# Reading a nanobody interface on a HicA family protein

An arginine on one helix of the target, a protein from a HicA family toxin-antitoxin system, met four side chains of the starting nanobody at once: two acidic and two aromatic. All structures and binding outcomes here came from computer prediction, and none was measured in an assay.

Target: MPMTPKEMVRLLKKNGFIYIKSNNGSHQKYHHPGRNITLSVPMHAKELKKGIERQLLKEAGLKPSQNGGKS

Starting nanobody: QVQLQESGGGLVQPGGSLRLSCAASGRTFNVEFESWFRQAPGKEREFVATALVSRDRTFYADSVQGRFTVSRDNAKNTVYLQMNSLKPEDTAVYYCAIEKEVGRDEHYIYWGQGTQVTVSS

Predicted complex (target, then binder):
């Protein structure tokens, strides 16, 4: 099951991302100063779409467990 | 409300292994994340790994992927960090943290005291 936007935000914050701003309330932007990476998290959905979750994890440099080849 | 006790740190040679334990007591229901962080001298605390409990999924920082594994023992209310192929750059104080939701979308983070891991060069 894909995580919720709020769960993704808390995971990003654990990985050093810092909240910057909200774009019209629909997306929140998070920045990692050490890696100079900025991500946009859609906040309106109950759960993230599978493709968006995968892209956010990849760009954040977060590796899910290697069970079952999900990404 | 939640108390965390870490153990298993120590001195190990490069290439060695250690398993850290984080025993939780108190009101340990509704845990959302069970995480490990580390802090080396003169550096900021950094994320190592986490378990997202509700999704039964684990996530790792790139620097430890493939070497470190988070697991849990529900009967003992204990979280583990298995650390293999240790390198001198893994030397740090390791902290476990539990994040749980308390009403109104509030989240509290509870921290352990830390356990020292030293990988001799």
């Amino acid at each position: 099951m894909p995580m919720t936007p709020k769960e993704m935000v808390r995971l990003l914050k654990k990985n050093g991302f810092i909240y910057i701003k909200s774009n019209n309330g629909s997306h929140q932007k998070y920045h990692h100063p050490g890696r100079n990476i900025t991500l946009s998290v859609p906040m309106h959905a109950k759960e993230l779409k599978k493709g968006i979750e995968r892209q956010l994890l990849k760009e954040a440099g977060l590796k899910p467990s290697q069970n079952g080849g999900k990404s | 409300q939640v108390q965390l006790q870490e153990s298993g740190g120590g001195l190990v040679q490069p290439g060695g292994s250690l398993r850290l334990s984080c025993a939780a007591s108190g009101r340990t229901f509704n845990v959302e994340f069970e995480s490990w962080f580390r802090q080396a001298p003169g550096k900021e605390r950094e994320f190592v790994a986490t378990a997202l409990v509700s999704r039964d999924r684990t996530f790792y920082a790139d620097s430890v992927q493939g070497r470190f594994t988070v697991s849990r023992d529900n009967a003992k209310n204990t979280v583990y960090l298995q650390m293999n192929s240790l390198k001198p750059e893994d030397t740090a104080v390791y902290y476990c943290a539990i994040e749980k939701e308390v009403g109104r979308d509030e989240h509290y983070i509870y921290w352990g005291q830390g356990t020292q891991v030293t990988v001799s060069s």

Numbering is sequential along each chain and follows no antibody scheme. That arginine, target R10, formed salt bridges with binder E32 and E99 and lay against binder F33 and H107. Nearby, target M3, L11, L57 and P64 made a hydrophobic patch. Each round mutated the baseline, meaning the best binder so far.

## The hydrophobic patch and its charged rim

Round 1 made F59N in CDR2, where the phenylalanine had covered target M3, L11, L57 and P64. In silico, affinity fell sharply. No reliable pose emerged, probably because a small polar amide cannot replace a broad nonpolar ring.

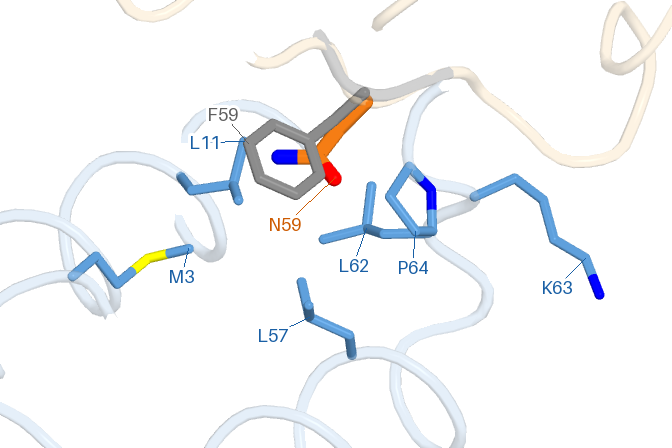
F59N, laid onto the baseline pose near target M3, L11, L57 and P64, with the old side chain gray, the new one orange and the target blue. Only one of the repeated predictions is pictured each time, with dashes for its possible hydrogen bonds; a bond that most other predictions lack is treated as absent in the text.

Round 2 combined R57L, F59E and D105E. Besides the F59 contacts, these positions had supplied R57's hydrogen bond to the target M1 backbone and salt bridge to target E53, and D105's salt bridge to target K6. The modelled complex seemed far more loosely bound and could not be placed with confidence. A charge on the hydrophobic patch was a plausible cause, though it was not isolated.

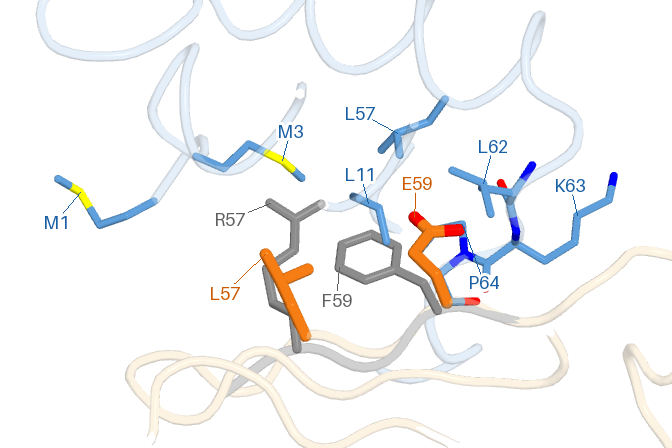
F59E and R57L, laid onto the baseline pose near target M1, M3, L11 and L57.

Round 3 paired R57W with F59Y, again replacing the partners of target E53 and the patch. The predicted effect on binding was strongly unfavorable, with no dependable pose. Tryptophan cannot form a salt bridge and tyrosine adds a polar hydroxyl, so either might have contributed.

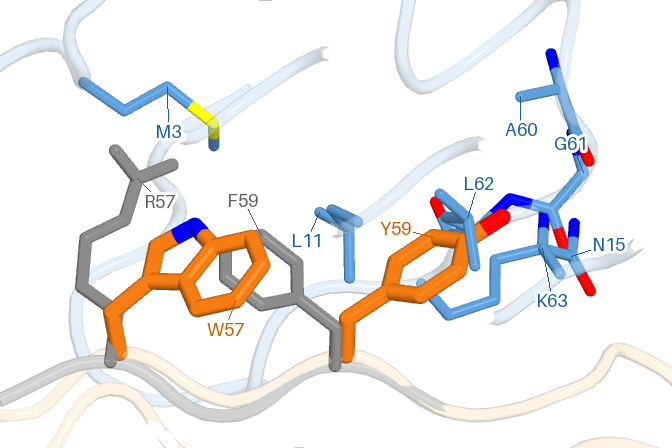
F59Y and R57W, laid onto the baseline pose near target M3, L11 and L62.

Round 4 made L52V and E99P. Binder L52 had rested on target E7, while E99 in CDR3 had bridged target R10 and K14. Computed affinity dropped steeply, and the pose became uncertain. Proline removed that acid and may have bent the loop, although the shorter valine could have mattered too.

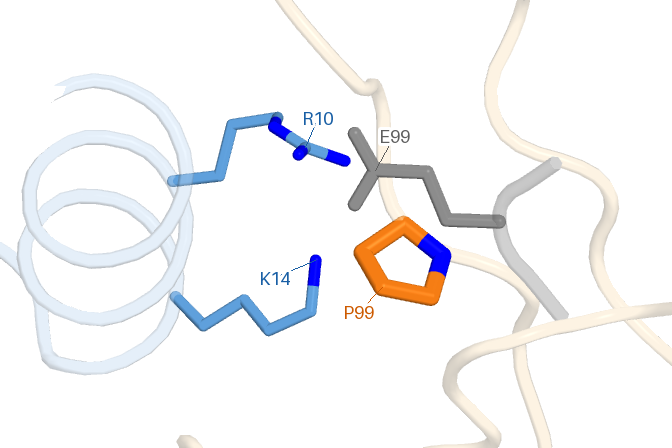
E99P, laid onto the baseline pose near target R10 and K14.

## The loops around the site

Round 5 made D56G in CDR2 and R104P in CDR3, neither of which had steadily touched the target. The predicted complex seemed more tightly bound, and both mutations entered the baseline. The new residues made no steady contact either. Glycine permits tight turns and proline restricts the backbone, so loop shape was one possible explanation.

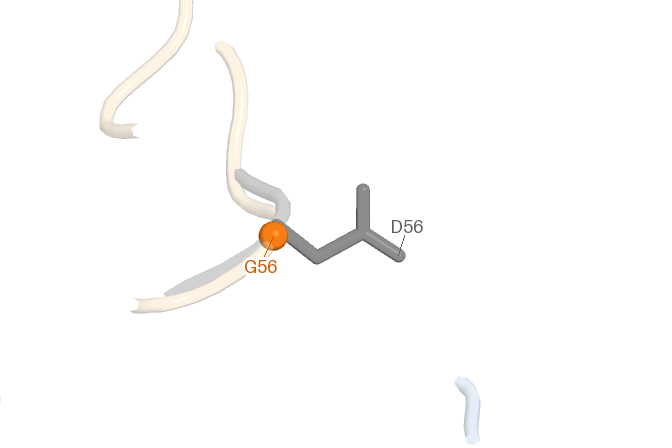
D56G, with no target residue close enough to draw.

Round 6 combined L52E and R57I. Binder L52 now lay against target M3 and E7, and R57 still paired with target E53. The computed effect was very unfavorable, leaving no trustworthy pose. An acid beside target E7 might have been repelled, and isoleucine offered target E53 no charge.

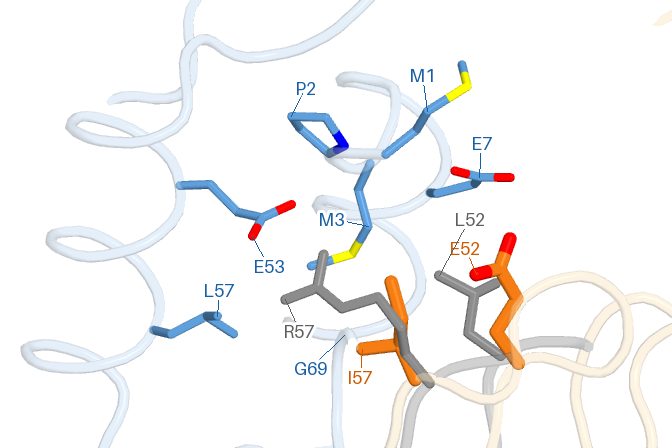
R57I and L52E, laid onto the baseline pose near target M3, E7 and E53.

Round 7 made E32I, R57H and F59L, at positions that had engaged target R10, E53 and the patch, respectively. In silico, affinity was much lower, and the binder found no settled placement. Losing two charge pairs and an aromatic ring together left the cause unresolved.

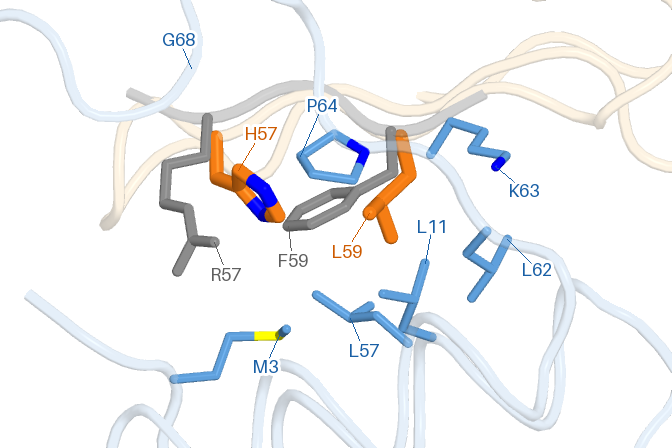
F59L and R57H, laid onto the baseline pose near target M3, L11, L57 and P64.

Round 8 made I109D in CDR3, where the isoleucine had only grazed target K14. The modelled complex seemed tighter, and the mutation was kept. The aspartate also just brushed K14, while binder R55 gained contact with target P2. A negative charge probably suited this basic helix face even without a steady salt bridge.

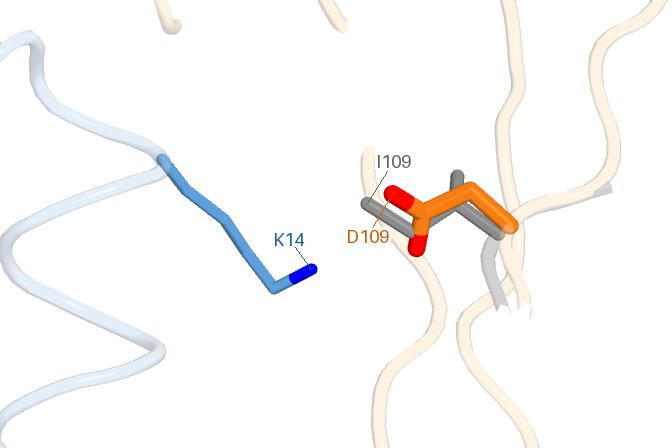
I109D beside target K14.

Round 9 tested F29E at a CDR1 position with no lasting target contact. Predicted binding was about the same, so the baseline stood. The glutamate made no steady contact either, suggesting that it lay too far away to help.

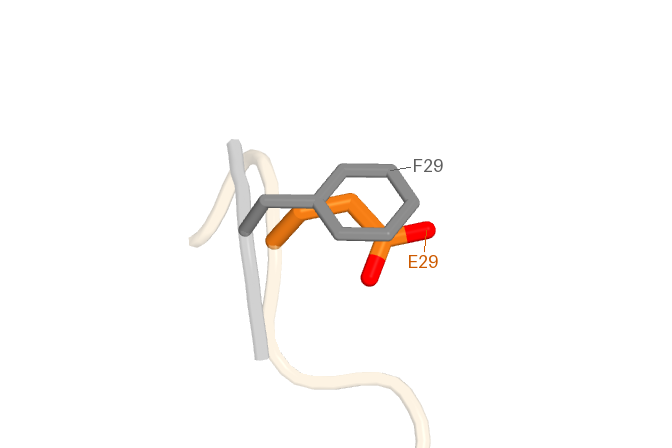
F29E, with no target residue within drawing range.

## CDR1, CDR2 and the target's strand

Round 10 combined T50V, R57H and T58R. Binder T50 had grazed target L11, R57 had held target M1 and E53, and T58 had made a backbone hydrogen bond with target S65. Computed affinity fell a long way. V50 packed against L11 and H57 kept the bond to M1, but the E53 salt bridge and S65 bond disappeared. Among other shifts, binder D109 gained a salt bridge to target K14 as binder F47 lost contact with it. The losses apparently outweighed the gains.

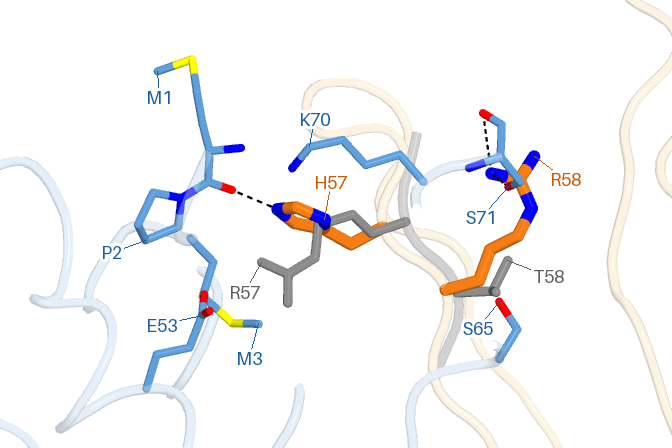
R57H and T58R near target M1, E53 and S65.

Round 11 made F33V and S54Q. Binder F33 had lain across target R10, L11 and K14, whereas S54 only skimmed target E7. The predicted complex seemed much looser and had no reliable pose. Valine was probably too small to span those three residues, though S54Q may have shared the blame.

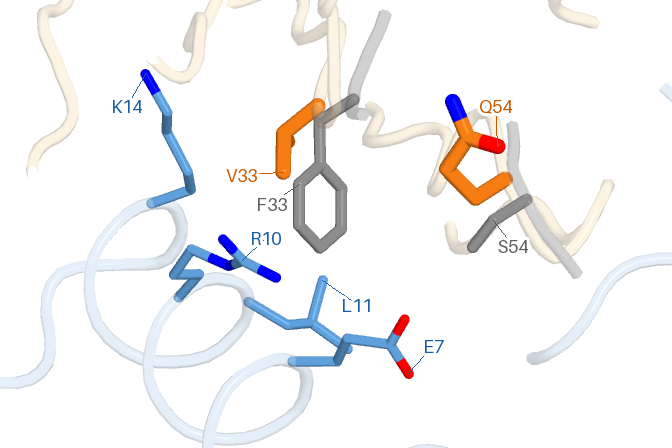
F33V and S54Q, laid onto the baseline pose near target E7, R10, L11 and K14.

Round 12 put F59W in place of the ring covering target M3, L11, L57 and P64. The computed effect was roughly neutral, and phenylalanine stayed. Tryptophan kept the first three contacts and traded P64 for target L62 and K63. Binder Q65 gained a hydrogen bond to the P64 backbone, while backbone bonds to target S65 and G61 were lost. The larger ring seemed to fit through offsetting rearrangements.

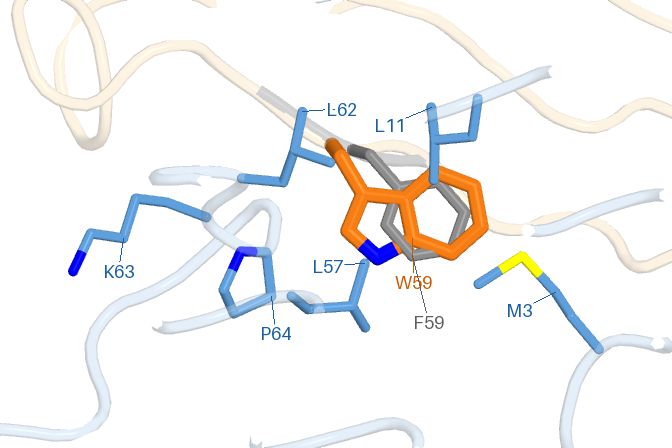
W59 replacing F59 among target M3, L11, L57, L62, K63 and P64.

Round 13 paired F29E with V31T, both at CDR1 positions lacking steady target contact. In silico, affinity hardly changed, and neither was kept. The new side chains also stayed clear of the target, which probably explained their indifference.

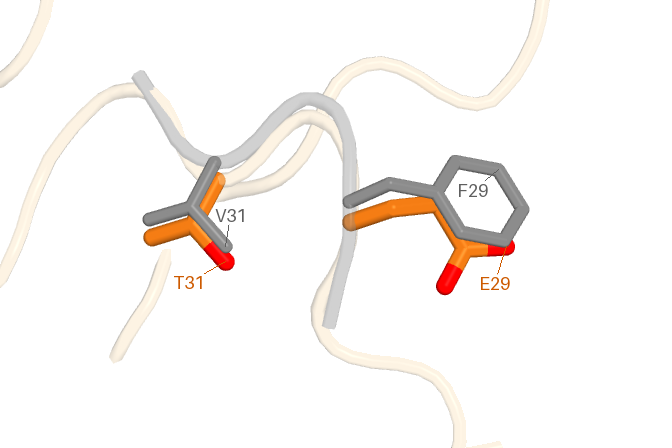
F29E and V31T, with no target residue near enough to show.

Round 14 combined V31T, E34A and E101R, again at positions without steady contact. The modelled complex seemed more tightly bound, and all three joined the baseline. None gained a steady contact, and binder L52 lost its hold on target E7, so contacts did not explain the improvement. Round 13 hinted that V31T contributed little, but no mutation here was isolated.

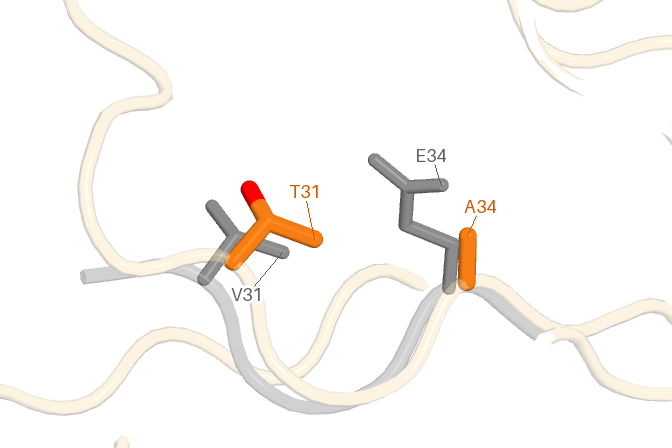
V31T and E34A, with no target residue close enough to draw.

## The helix face and the N-terminus

Round 15 made F33Q alone, replacing the ring that spanned target R10, L11 and K14. The predicted effect was strongly unfavorable, with no credible pose. Together with round 11, this suggested a need for a broad nonpolar face against the leucine and the aliphatic stems of the two basic residues.

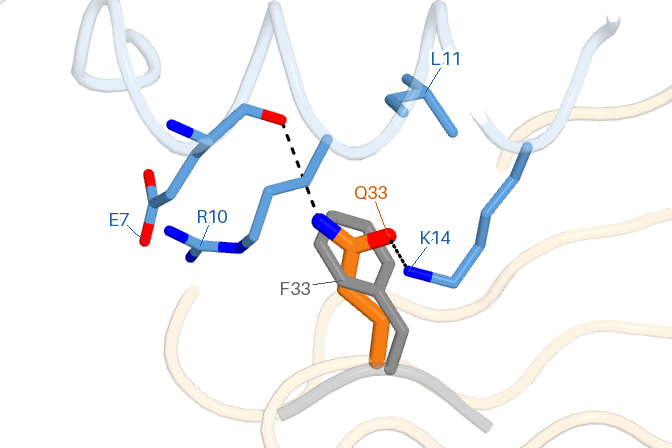
F33Q, laid onto the baseline pose near target R10, L11 and K14.

Round 16 paired F59Y with D105S, changing the residues on the patch and at target K6. Computed affinity was lower. Tyrosine kept all four patch contacts, but serine lost K6, and binder R57 lost its bridge to target E53. Binder L52 returned to target E7. The missing salt bridges probably mattered, though neither mutation was tested alone.

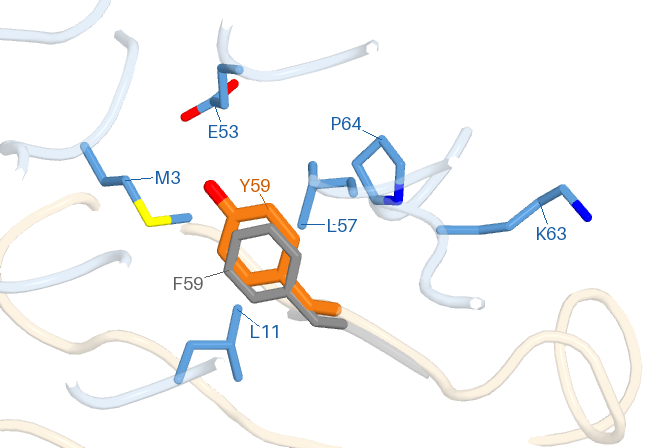
F59Y near target M3, L11, E53, L57 and P64.

Round 17 combined R57A and D105S, replacing the partners of target M1, E53 and K6. The predicted complex seemed far more loosely bound. Alanine made no steady contact and serine barely reached K6, although binder L52 again met target E7. Since round 16 shared D105S and suffered less, removing the arginine probably added to the loss.

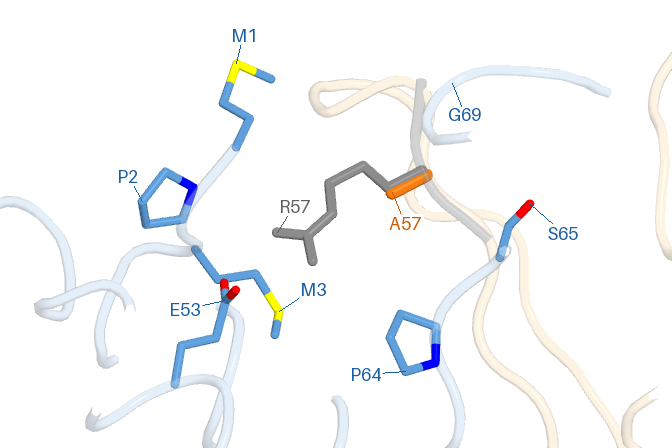
R57A near target M1, P2, M3 and E53.

## What this target wants

The best design was the baseline from round 14, carrying V31T, E34A, D56G, E101R, R104P and I109D. Its modelled interface was confident, and its predicted binding was far better than at the start.

Final nanobody: QVQLQESGGGLVQPGGSLRLSCAASGRTFNTEFASWFRQAPGKEREFVATALVSRGRTFYADSVQGRFTVSRDNAKNTVYLQMNSLKPEDTAVYYCAIEKRVGPDEHYDYWGQGTQVTVSS

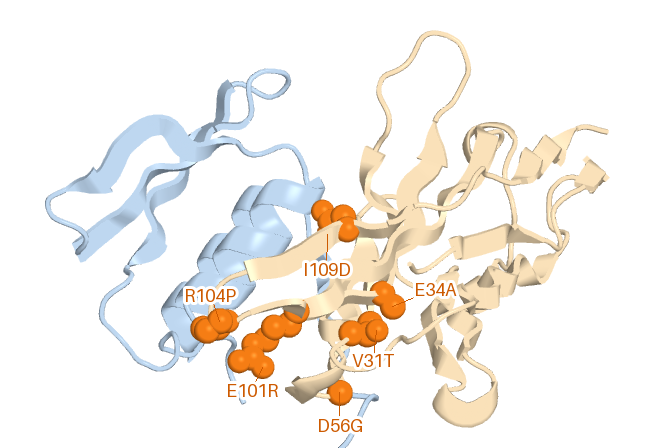
The final complex, with the target pale blue, the binder pale orange and the mutated side chains as orange spheres.

The predictions favored two aromatic anchors: binder F33 across target R10, L11 and K14, and binder F59 on the hydrophobic patch, where tryptophan served about equally well. Small or polar replacements, such as glutamine at 33 or asparagine at 59, were best avoided.

Around these anchors, the predictions favored complementary charge. Binder E32, E99 and D105 met target R10, K14 and K6, with D109 nearby, while binder R55 met target E7 and E47. Binder R57 paired with target E53, and every variant replacing it fared far worse, though always alongside other mutations. Backbone hydrogen bonds from binder T58, Y60 and D62 to target S65, K63 and G61 completed the interface. The predicted gains came from keeping this core intact and changing loop positions with little or no direct contact.